Antibody Fv variants against a Streptomyces transposase family protein

The surface covered by the binder ran along a loop and the helical stretch after it, with a few strand residues at one side, and mixed aromatic, polar and charged side chains. The target was a Streptomyces transposase family protein, possibly a single domain of it. All structures and binding effects here were computed, not measured, and may be mistaken.

Target sequence: MQDIDWPEDVLYRFLTIVGATVDITYLPDDSYRAHCTGCDSEVNPEHATDYDLNQRVKPWAQKHSETCRALRLPHHS

Starting Fv: VH: QVQLQQWGAGLLKPSETLSLTCAVYGGSEGKNDGSWIRQPPGKGLEWIGEITYDGITNYNPSLKSRVTISVDTSKNQFSLKLSSVTAADTAVYYCAREEDFRSIRVLTNWGQGTLVTVSS VL: DVVMTQSPLSLPVTPGEPASISCRSSQSLVSRNGKNHLDWYLQKPGQSPQLLIYLASDRFSGVPDRFSGSGSGTDFTLKISRVEAEDVGVYYCMQLNHSPFTFGQGTKVEIK

This is the structural model for those sequences.
């Protein structure tokens, strides 16, 4: 099984240079959010049109994925 | 209740920079998103670009290399610069206020327009 | 660019009669929130454009109820139930879902 860590609410996913992800989700308040799983950085503009997705959220996710070097340590109990 | 007033030089020579300013009265102070639109004489409307009150810009790709839109939230103003003008840039230029509620974008209020003529 | 095509481009009307203007987009104007990001503007002679309808069908504040908008996706219509002399001017549709924002060519409404 390889559909490993694609969460149900993630619409688009970018891979960072160190193997974390930048996930784009659509929130209940009718907005798009990009969130980096490596460093927890995000962008969440108020508008939820295809314009906002394509002009702001995706470009941020792409740019962040090209530069972010943060990884979260694996949990070990 | 919301009113826009715009100003700037209306006669330019080729290669000069067009510079217009738009002031918003009666809106939420410091939280006005804005657009610039132009209309060549006798022709239709062309969107130039927008700026959010926090300074994020998006430009029409056809003009992107020559356009700068700026905002001064302390004065409730936003401005347009269009460099290297030619006769093709002759138009009436309008500013407009964007409404940003319920995840929508609407040009609710427009300025009076400024005719900018580029002479030969 | 999303091409917005209006029909007709010229619309002579008799006062008191209905008028209908079509706007078609080359791409869907429905966003994920289910709304159609299509506006209608009227530019009266010598004036700036003024907003009539937003989100395809919502009348802006102060717009008479003789104006109505309808449609979804790529096909939209503005209707004036009974045209008045003050309704003359050029009507534009505008899409606000895709960059760059684009307008239709305009429909000139005039009294015949």
């Amino acid at each position: 099984m390889q559909d490993i860590d694609w969460p149900e609410d993630v619409l688009y996913r970018f891979l960072t240079i160190v193997g974390a992800t930048v996930d784009i989700t659509y929130l209940p308040d009718d907005s798009y959010r990009a969130h980096c799983t490596g460093c927890d950085s995000e962008v969440n503009p108020e508008h939820a049109t295809d314009y906002d997705l394509n002009q702001r959220v995706k470009p941020w996710a792409q740019k962040h994925s090209e530069t972010c070097r943060a990884l979260r340590l694996p949990h070990h109990s | 209740q919301v009113q826009l007033q715009q100003w700037g030089a209306g006669l330019l020579k080729p290669s000069e920079t067009l510079s217009l300013t738009c002031a918003v009265y009666g809106g939420s102070e410091g939280k006005n998103d804005g657009s610039w639109i132009r209309q060549p004489p006798g022709k239709g409307l062309e969107w130039i670009g927008e700026i959010t009150y926090d300074g994020i810009t998006n430009y029409n790709p056809s003009l992107k290399s020559r356009v700068t839109i700026s905002v001064d939230t302390s004065k409730n103003q936003f401005s347009l610069k269009l460099s290297s003008v030619t006769a093709a840039d002759t138009a009436v230029y309008y500013c407009a206020r964007e409404e940003d509620f319920r995840s929508i974008r609407v040009l609710t209020n427009w300025g009076q327009g400024t005719l900018v003529t580029v002479s030969s | 660019d999303v091409v917005m095509t209006q029909s007709p481009l010229s619309l002579p009307v008799t006062p008191g009669e209905p008028a209908s203007i079509s706007c078609r987009s080359s791409q869907s104007l429905v966003s994920r929130n289910g709304k159609n990001h299509l506006d209608w503007y009227l530019q009266k002679p010598g004036q700036s454009p003024q907003l009539l309808i937003y989100l395809a069908s919502d009348r802006f504040s102060g717009v008479p109820d003789r104006f109505s908008g309808s449609g979804s996706g790529t096909d939209f219509t503005l209707k004036i139930s009974r045209v008045e002399a003050e309704d003359v001017g050029v009507y534009y549709c505008m899409q606000l879902n895709h960059s760059p924002f684009t307008f239709g060519q305009g429909t000139k409404v005039e009294i015949k």

Numbering is sequential along each chain, with no antibody scheme. Binder residues are marked heavy or light, and each variant was compared with the parent sequence, the best design up to that point.

The first variant changed D to E at heavy position 54 and S to D at heavy position 103. Heavy D54 had grazed target R56, and heavy S103 had hydrogen-bonded to the backbone of target E46. The changes decreased predicted affinity, and the binder could not be placed reliably. An acid beside E46 may have been repelled, though neither change was isolated.

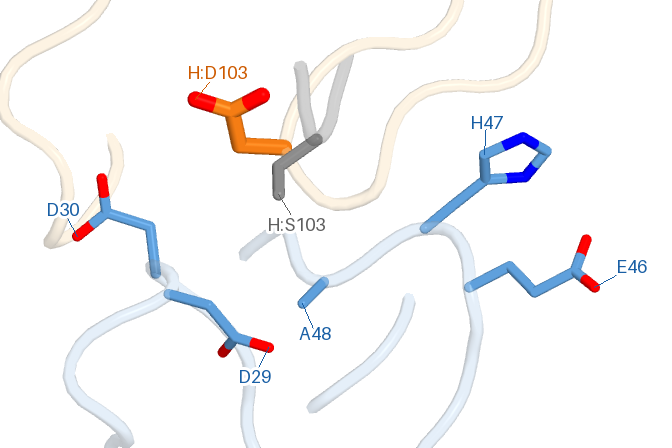
S to D at heavy position 103 near target E46, H47 and A48, with the old side chain gray, the new one orange and target residues blue. Throughout, dashed lines are the polar contacts of just the one model drawn; a bond that most other predictions lack is treated as absent in the text.

Next, heavy D54, at the fringe of target R56, was changed alone, D to S. The predicted outcome was essentially no change in affinity, and the parent sequence stayed. The serine found no steady partner, while heavy E50 gained a salt bridge to R56. The aspartate had probably contributed little.

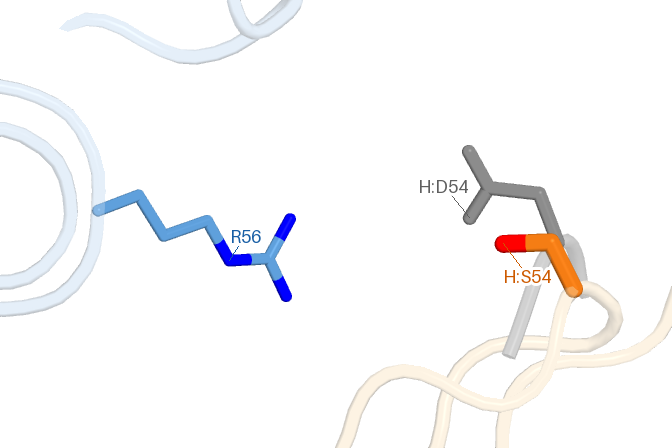
D to S at heavy position 54, with target R56.

S to L at light position 31 replaced a serine resting against target T49. The computed verdict was a large loss. No dependable pose emerged, suggesting that this spot had too little room for a branched hydrophobic side chain.

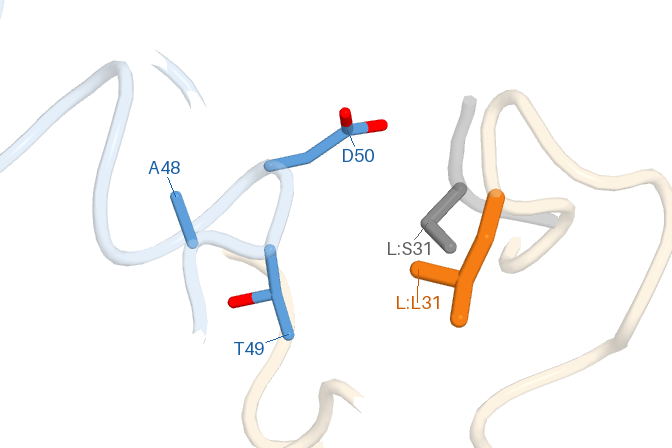
S to L at light position 31, with target A48, T49 and D50.

Another variant combined S to R at heavy position 103 with N to R at light position 97. The serine had bonded to the target E46 backbone, and the asparagine to target D50 and the Y51 backbone. Relative to the parent sequence, this was predicted to be a much poorer binder, and its placement was uncertain. Despite the acids nearby, either arginine may have been too bulky.

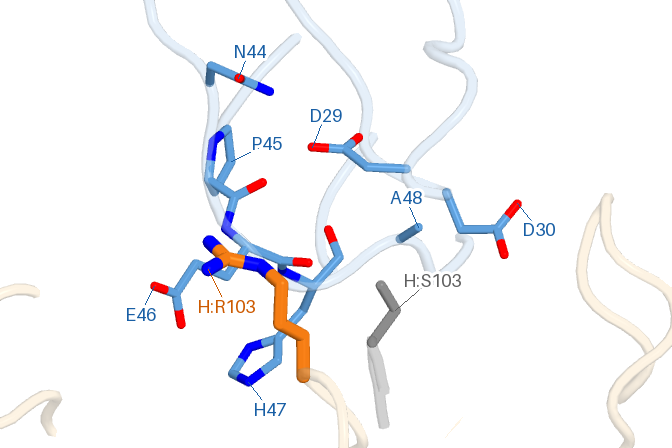
S to R at heavy position 103, laid onto the earlier pose, near target P45, E46 and H47.

T to W at heavy position 52 came with R to H at heavy position 105. The threonine had no steady contact, while the arginine had touched target H47 and Y51 and formed a salt bridge with target D52. The pair was a large improvement for predicted binding and became the parent sequence. Heavy W52 packed against target V43, P45 and R56, whereas heavy H105 only brushed D52 and R56. Heavy Y53 and D54 also reached target V43 and W60, respectively. The broad indole plausibly covered an unused nonpolar patch, although the credit could not be divided.

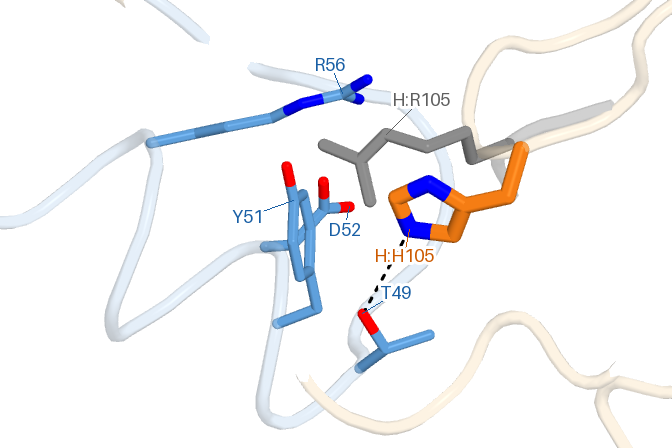
R to H at heavy position 105, the old binder laid onto the new pose, with target Y51, D52 and R56.

W to Y at heavy position 52 was then paired with D to W at heavy position 54. The tryptophan had covered target V43, P45 and R56, and the aspartate had bonded to target W60 and, through its backbone, K63. The modelled complex weakened. Heavy Y52 missed V43, as did heavy Y53, while heavy W54 spread from V43 to W60. The relocated indole may have displaced better-fitting neighbors.

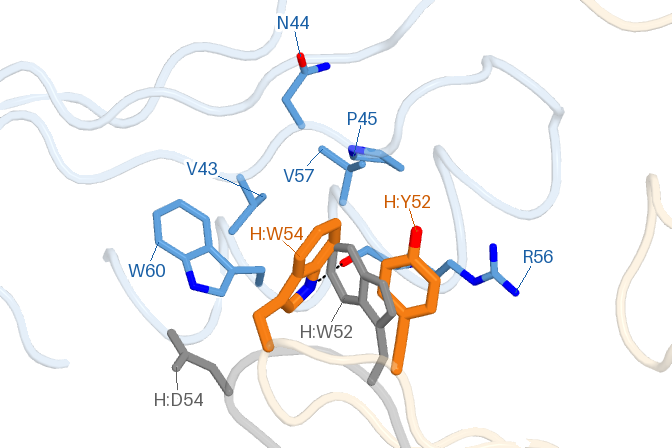
W to Y at heavy position 52 and D to W at heavy position 54, with target V43, P45, R56 and W60.

D to S at heavy position 54 returned, now replacing an aspartate that contacted target W60 and K63. The change increased predicted affinity and was carried forward. The serine packed against W60, heavy Y53 bonded to the target N44 backbone, and heavy K31 paired with target E46. With this loop now lying against the target, a small neutral residue probably let it settle better, which could explain why the same change had been neutral before.

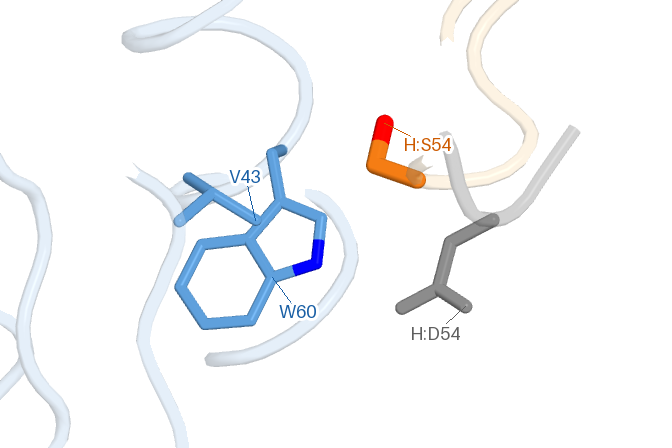
D to S at heavy position 54, with target V43 and W60.

W to T at heavy position 52 and I to K at heavy position 56 replaced residues that had covered target V43, P45 and R56, and target P59 and W60, respectively. The predicted outcome was a large loss of affinity. Both newcomers merely skimmed R56. Lost nonpolar packing was a likely cause, perhaps compounded by lysine sitting near arginine.

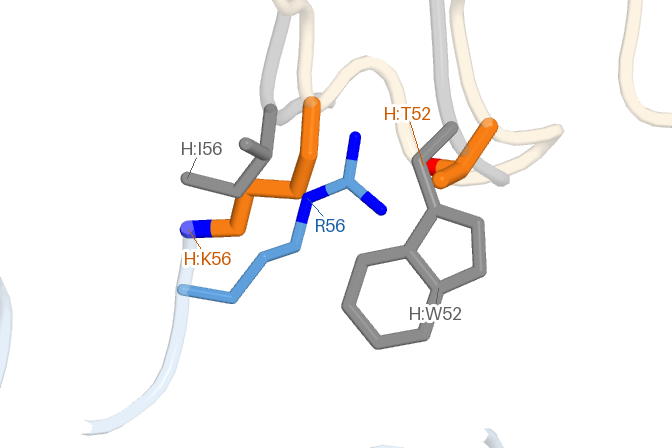
W to T at heavy position 52 and I to K at heavy position 56, the old binder laid onto the new pose, with target R56.

W to E at heavy position 52 altered only the residue lying over target V43, P45 and R56. The computed verdict was a heavy loss. The glutamate formed a salt bridge with R56 but sat near target D52, and heavy Y53 lost its hold on V43 and N44. Charge pairing apparently could not replace the ring's packing.

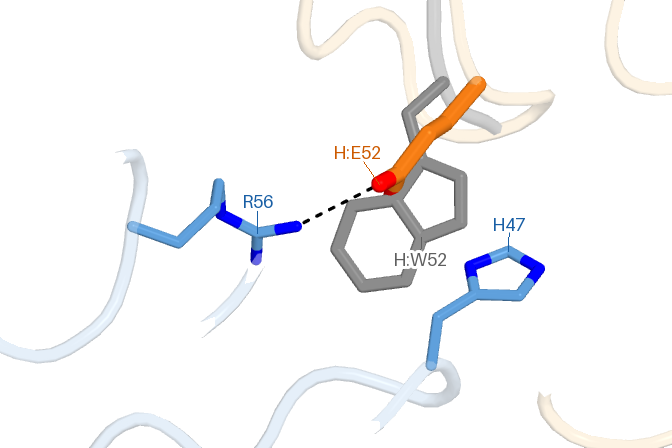
W to E at heavy position 52, the old binder laid onto the new pose, with target H47 and R56.

F to W at heavy position 101 changed a residue with no steady target contact. It gave a roughly equivalent binder in the prediction and was not kept. The tryptophan found no partner either, which probably explained the indifference.

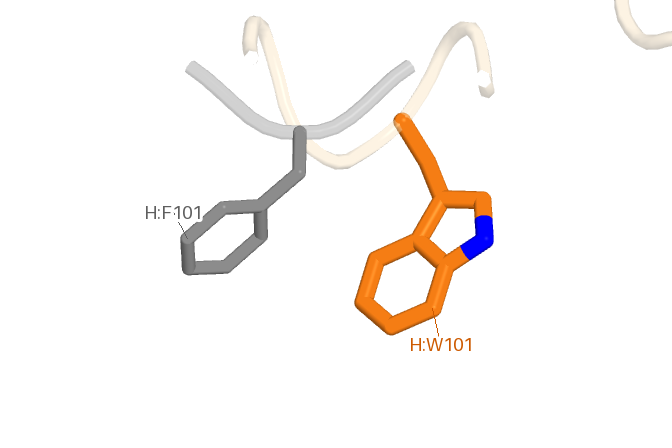
F to W at heavy position 101, the old binder laid onto the new pose, with no target residue close enough to draw.

Y to R at heavy position 53 accompanied F to Y at light position 101. The tyrosine had touched target V43 and the N44 backbone, and the phenylalanine had packed against target Y51. Together they were a severe setback for predicted binding, with no trustworthy pose. Losing the ring at V43 or crowding Y51 with a hydroxyl could each have contributed.

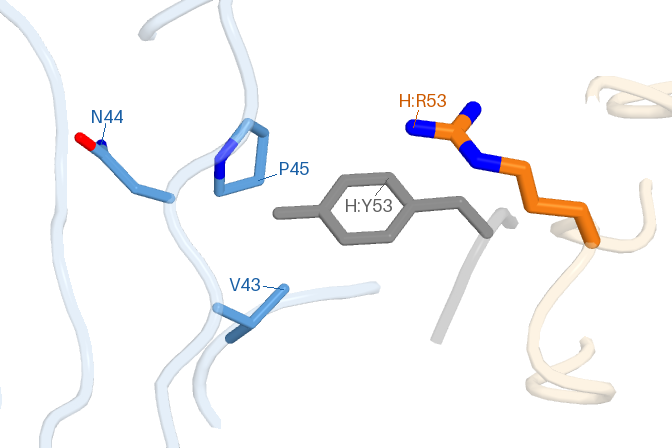
Y to R at heavy position 53, with target V43, N44 and P45.

Y to R at heavy position 53, again at the V43 and N44 contact, was also tried with R to F at light position 32, whose arginine had lain against target L11, Y26 and Y32. The modelled complex weakened. Heavy R53 held nothing steadily, and light F32 kept Y32 but shifted toward target D50 and L53. The new packing seemingly did not repay what both sites had lost.

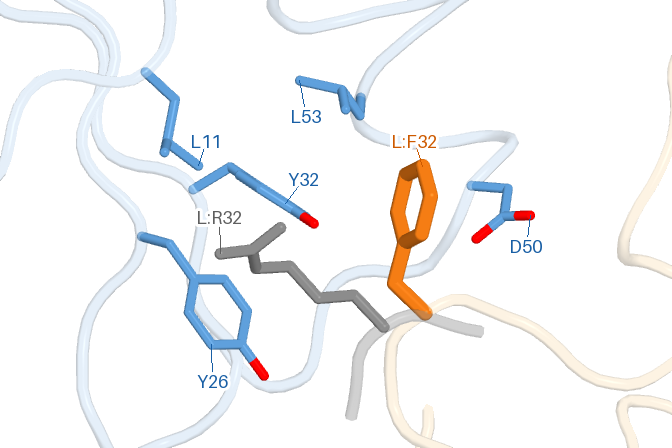
R to F at light position 32, with target L11, Y26, Y32, D50 and L53.

W to T at heavy position 52 was combined with I to Y at heavy position 104. The tryptophan had spanned target V43, P45 and R56, and the isoleucine's backbone had bonded to target H47. Predicted affinity decreased sharply. Heavy Y104 preserved that bond, but heavy T52 reached only R56, again implicating the missing indole.

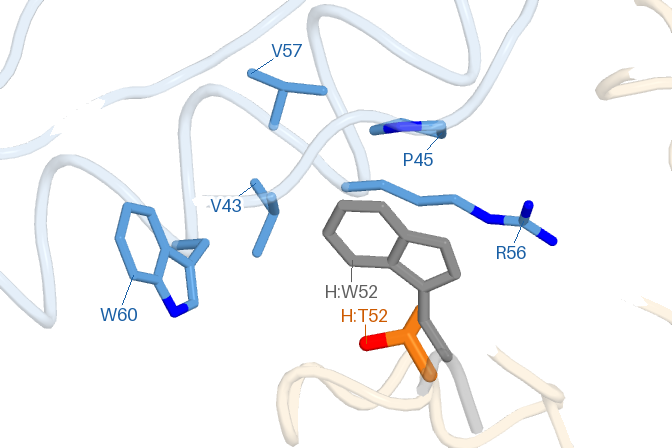
W to T at heavy position 52, with target V43, P45 and R56.

E to R at heavy position 50 reversed a charge that had hydrogen-bonded to target Y51 and paired with target R56. The predicted outcome was a steep loss of affinity, and the pose became unreliable. Arginine presumably repelled R56 and disturbed the Y51 contact.

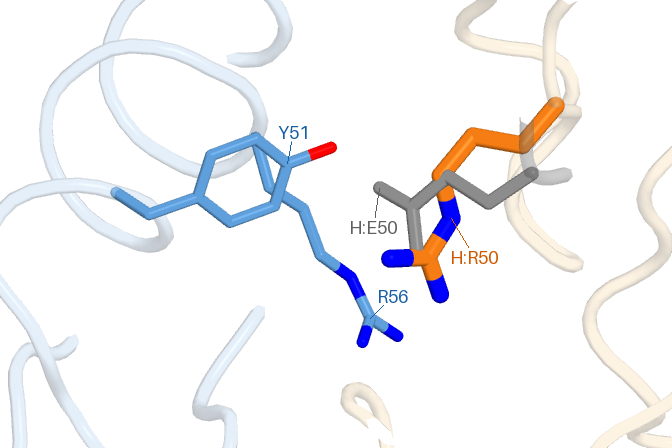
E to R at heavy position 50, with target Y51 and R56.

I to Y at heavy position 56 came with E to Y at heavy position 98. The isoleucine had packed on target P59 and W60, and the glutamate had bonded to target H47 and paired with R56. The computed verdict was a large loss, with no settled binding mode. Crowding by either ring, or the lost salt bridge, might have been responsible.

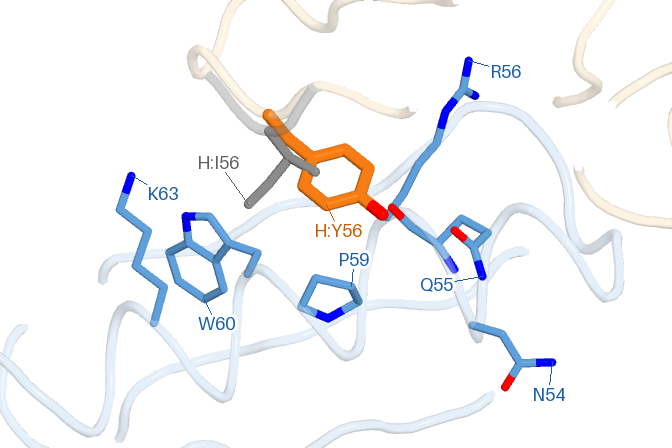
I to Y at heavy position 56, laid onto the earlier pose, with target R56, P59 and W60.

H to Y at light position 37 was paired with N to E at light position 97. The histidine had touched target T49, and the asparagine had bonded to target D50 and the Y51 backbone. This was predicted to be a better binder and became the parent sequence. Light Y37 kept T49 and added packing and a hydrogen bond with target H47. Light E97 packed against T49 and bonded to the D50 and Y51 backbone. Closer cover of this loop may have outweighed the heavy-chain contacts lost at E46 and H47, though neither change was tested alone.

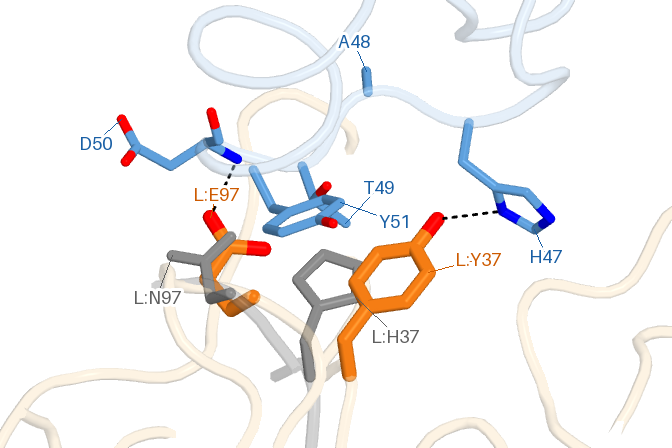
H to Y at light position 37 and N to E at light position 97, with target H47, T49, D50 and Y51.

I to Y at heavy position 56, against target P59 and W60, was next joined by Y to M at light position 37, against target H47 and T49. They were a major setback for predicted binding, and the binder could not be positioned with confidence. Methionine lacked the hydroxyl for H47, and tyrosine may again have been too large at heavy position 56.

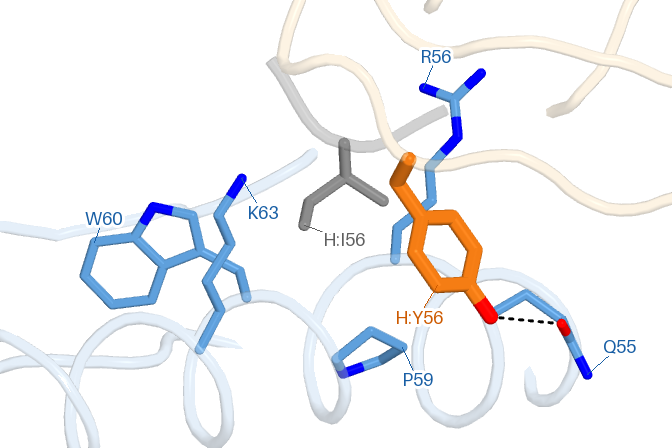
I to Y at heavy position 56, with target Q55, P59 and W60.

Y to A at heavy position 53 came with S to D at heavy position 103. The tyrosine had held target V43 and N44, while the serine by now only grazed target E46 and H47. The modelled complex weakened. Heavy A53 scarcely reached V43 and W60, and heavy D103 stayed peripheral. The missing ring, or an acid near E46, could account for this.

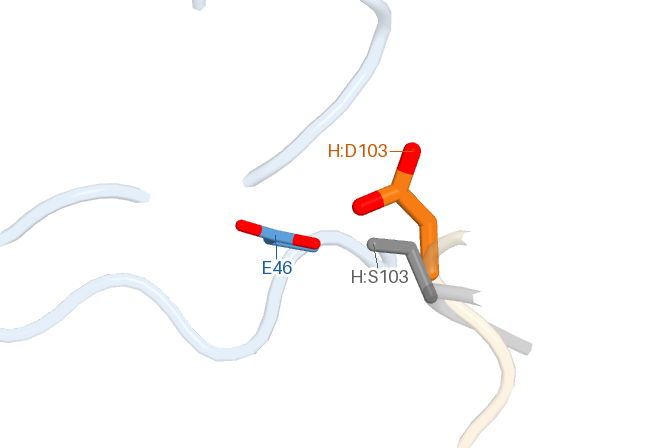
S to D at heavy position 103, with target E46.

The best design, predicted to bind far better than the start and with a confidently modelled interface, carried T to W at position 52, D to S at position 54 and R to H at position 105 in the heavy chain, and H to Y at position 37 and N to E at position 97 in the light chain.

Final Fv: VH: QVQLQQWGAGLLKPSETLSLTCAVYGGSEGKNDGSWIRQPPGKGLEWIGEIWYSGITNYNPSLKSRVTISVDTSKNQFSLKLSSVTAADTAVYYCAREEDFRSIHVLTNWGQGTLVTVSS VL: DVVMTQSPLSLPVTPGEPASISCRSSQSLVSRNGKNYLDWYLQKPGQSPQLLIYLASDRFSGVPDRFSGSGSGTDFTLKISRVEAEDVGVYYCMQLEHSPFTFGQGTKVEIK

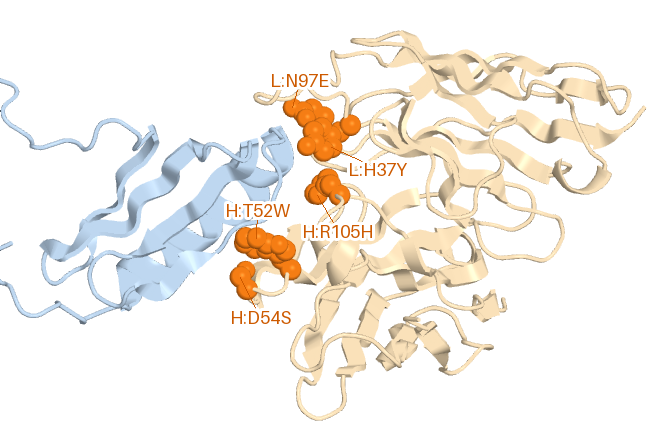
The final complex, with the target pale blue, the binder pale orange and side chains that differ from the start as orange spheres.

Overall, the predictions favored tryptophan at heavy position 52 over target V43, P45 and R56, with tyrosine at heavy 53, a small neutral residue at heavy 54 and isoleucine at heavy 56 against P59 and W60. They favored an acid at heavy 50 for target Y51 and R56, with heavy W47, heavy N58, light S99 and light F101 also surrounding Y51. Along target H47 to D50, they favored a small residue at light 31 and, as a pair, light Y37 and E97. Heavy H105 was supported only alongside heavy W52. The clearest things to avoid were shrinking or charging heavy 52, a positive charge at heavy 50 and bulk at light 31. Tyrosine at heavy 56, charge at heavy 103 and replacing heavy Y53 also looked unfavorable, though only in combination with other changes.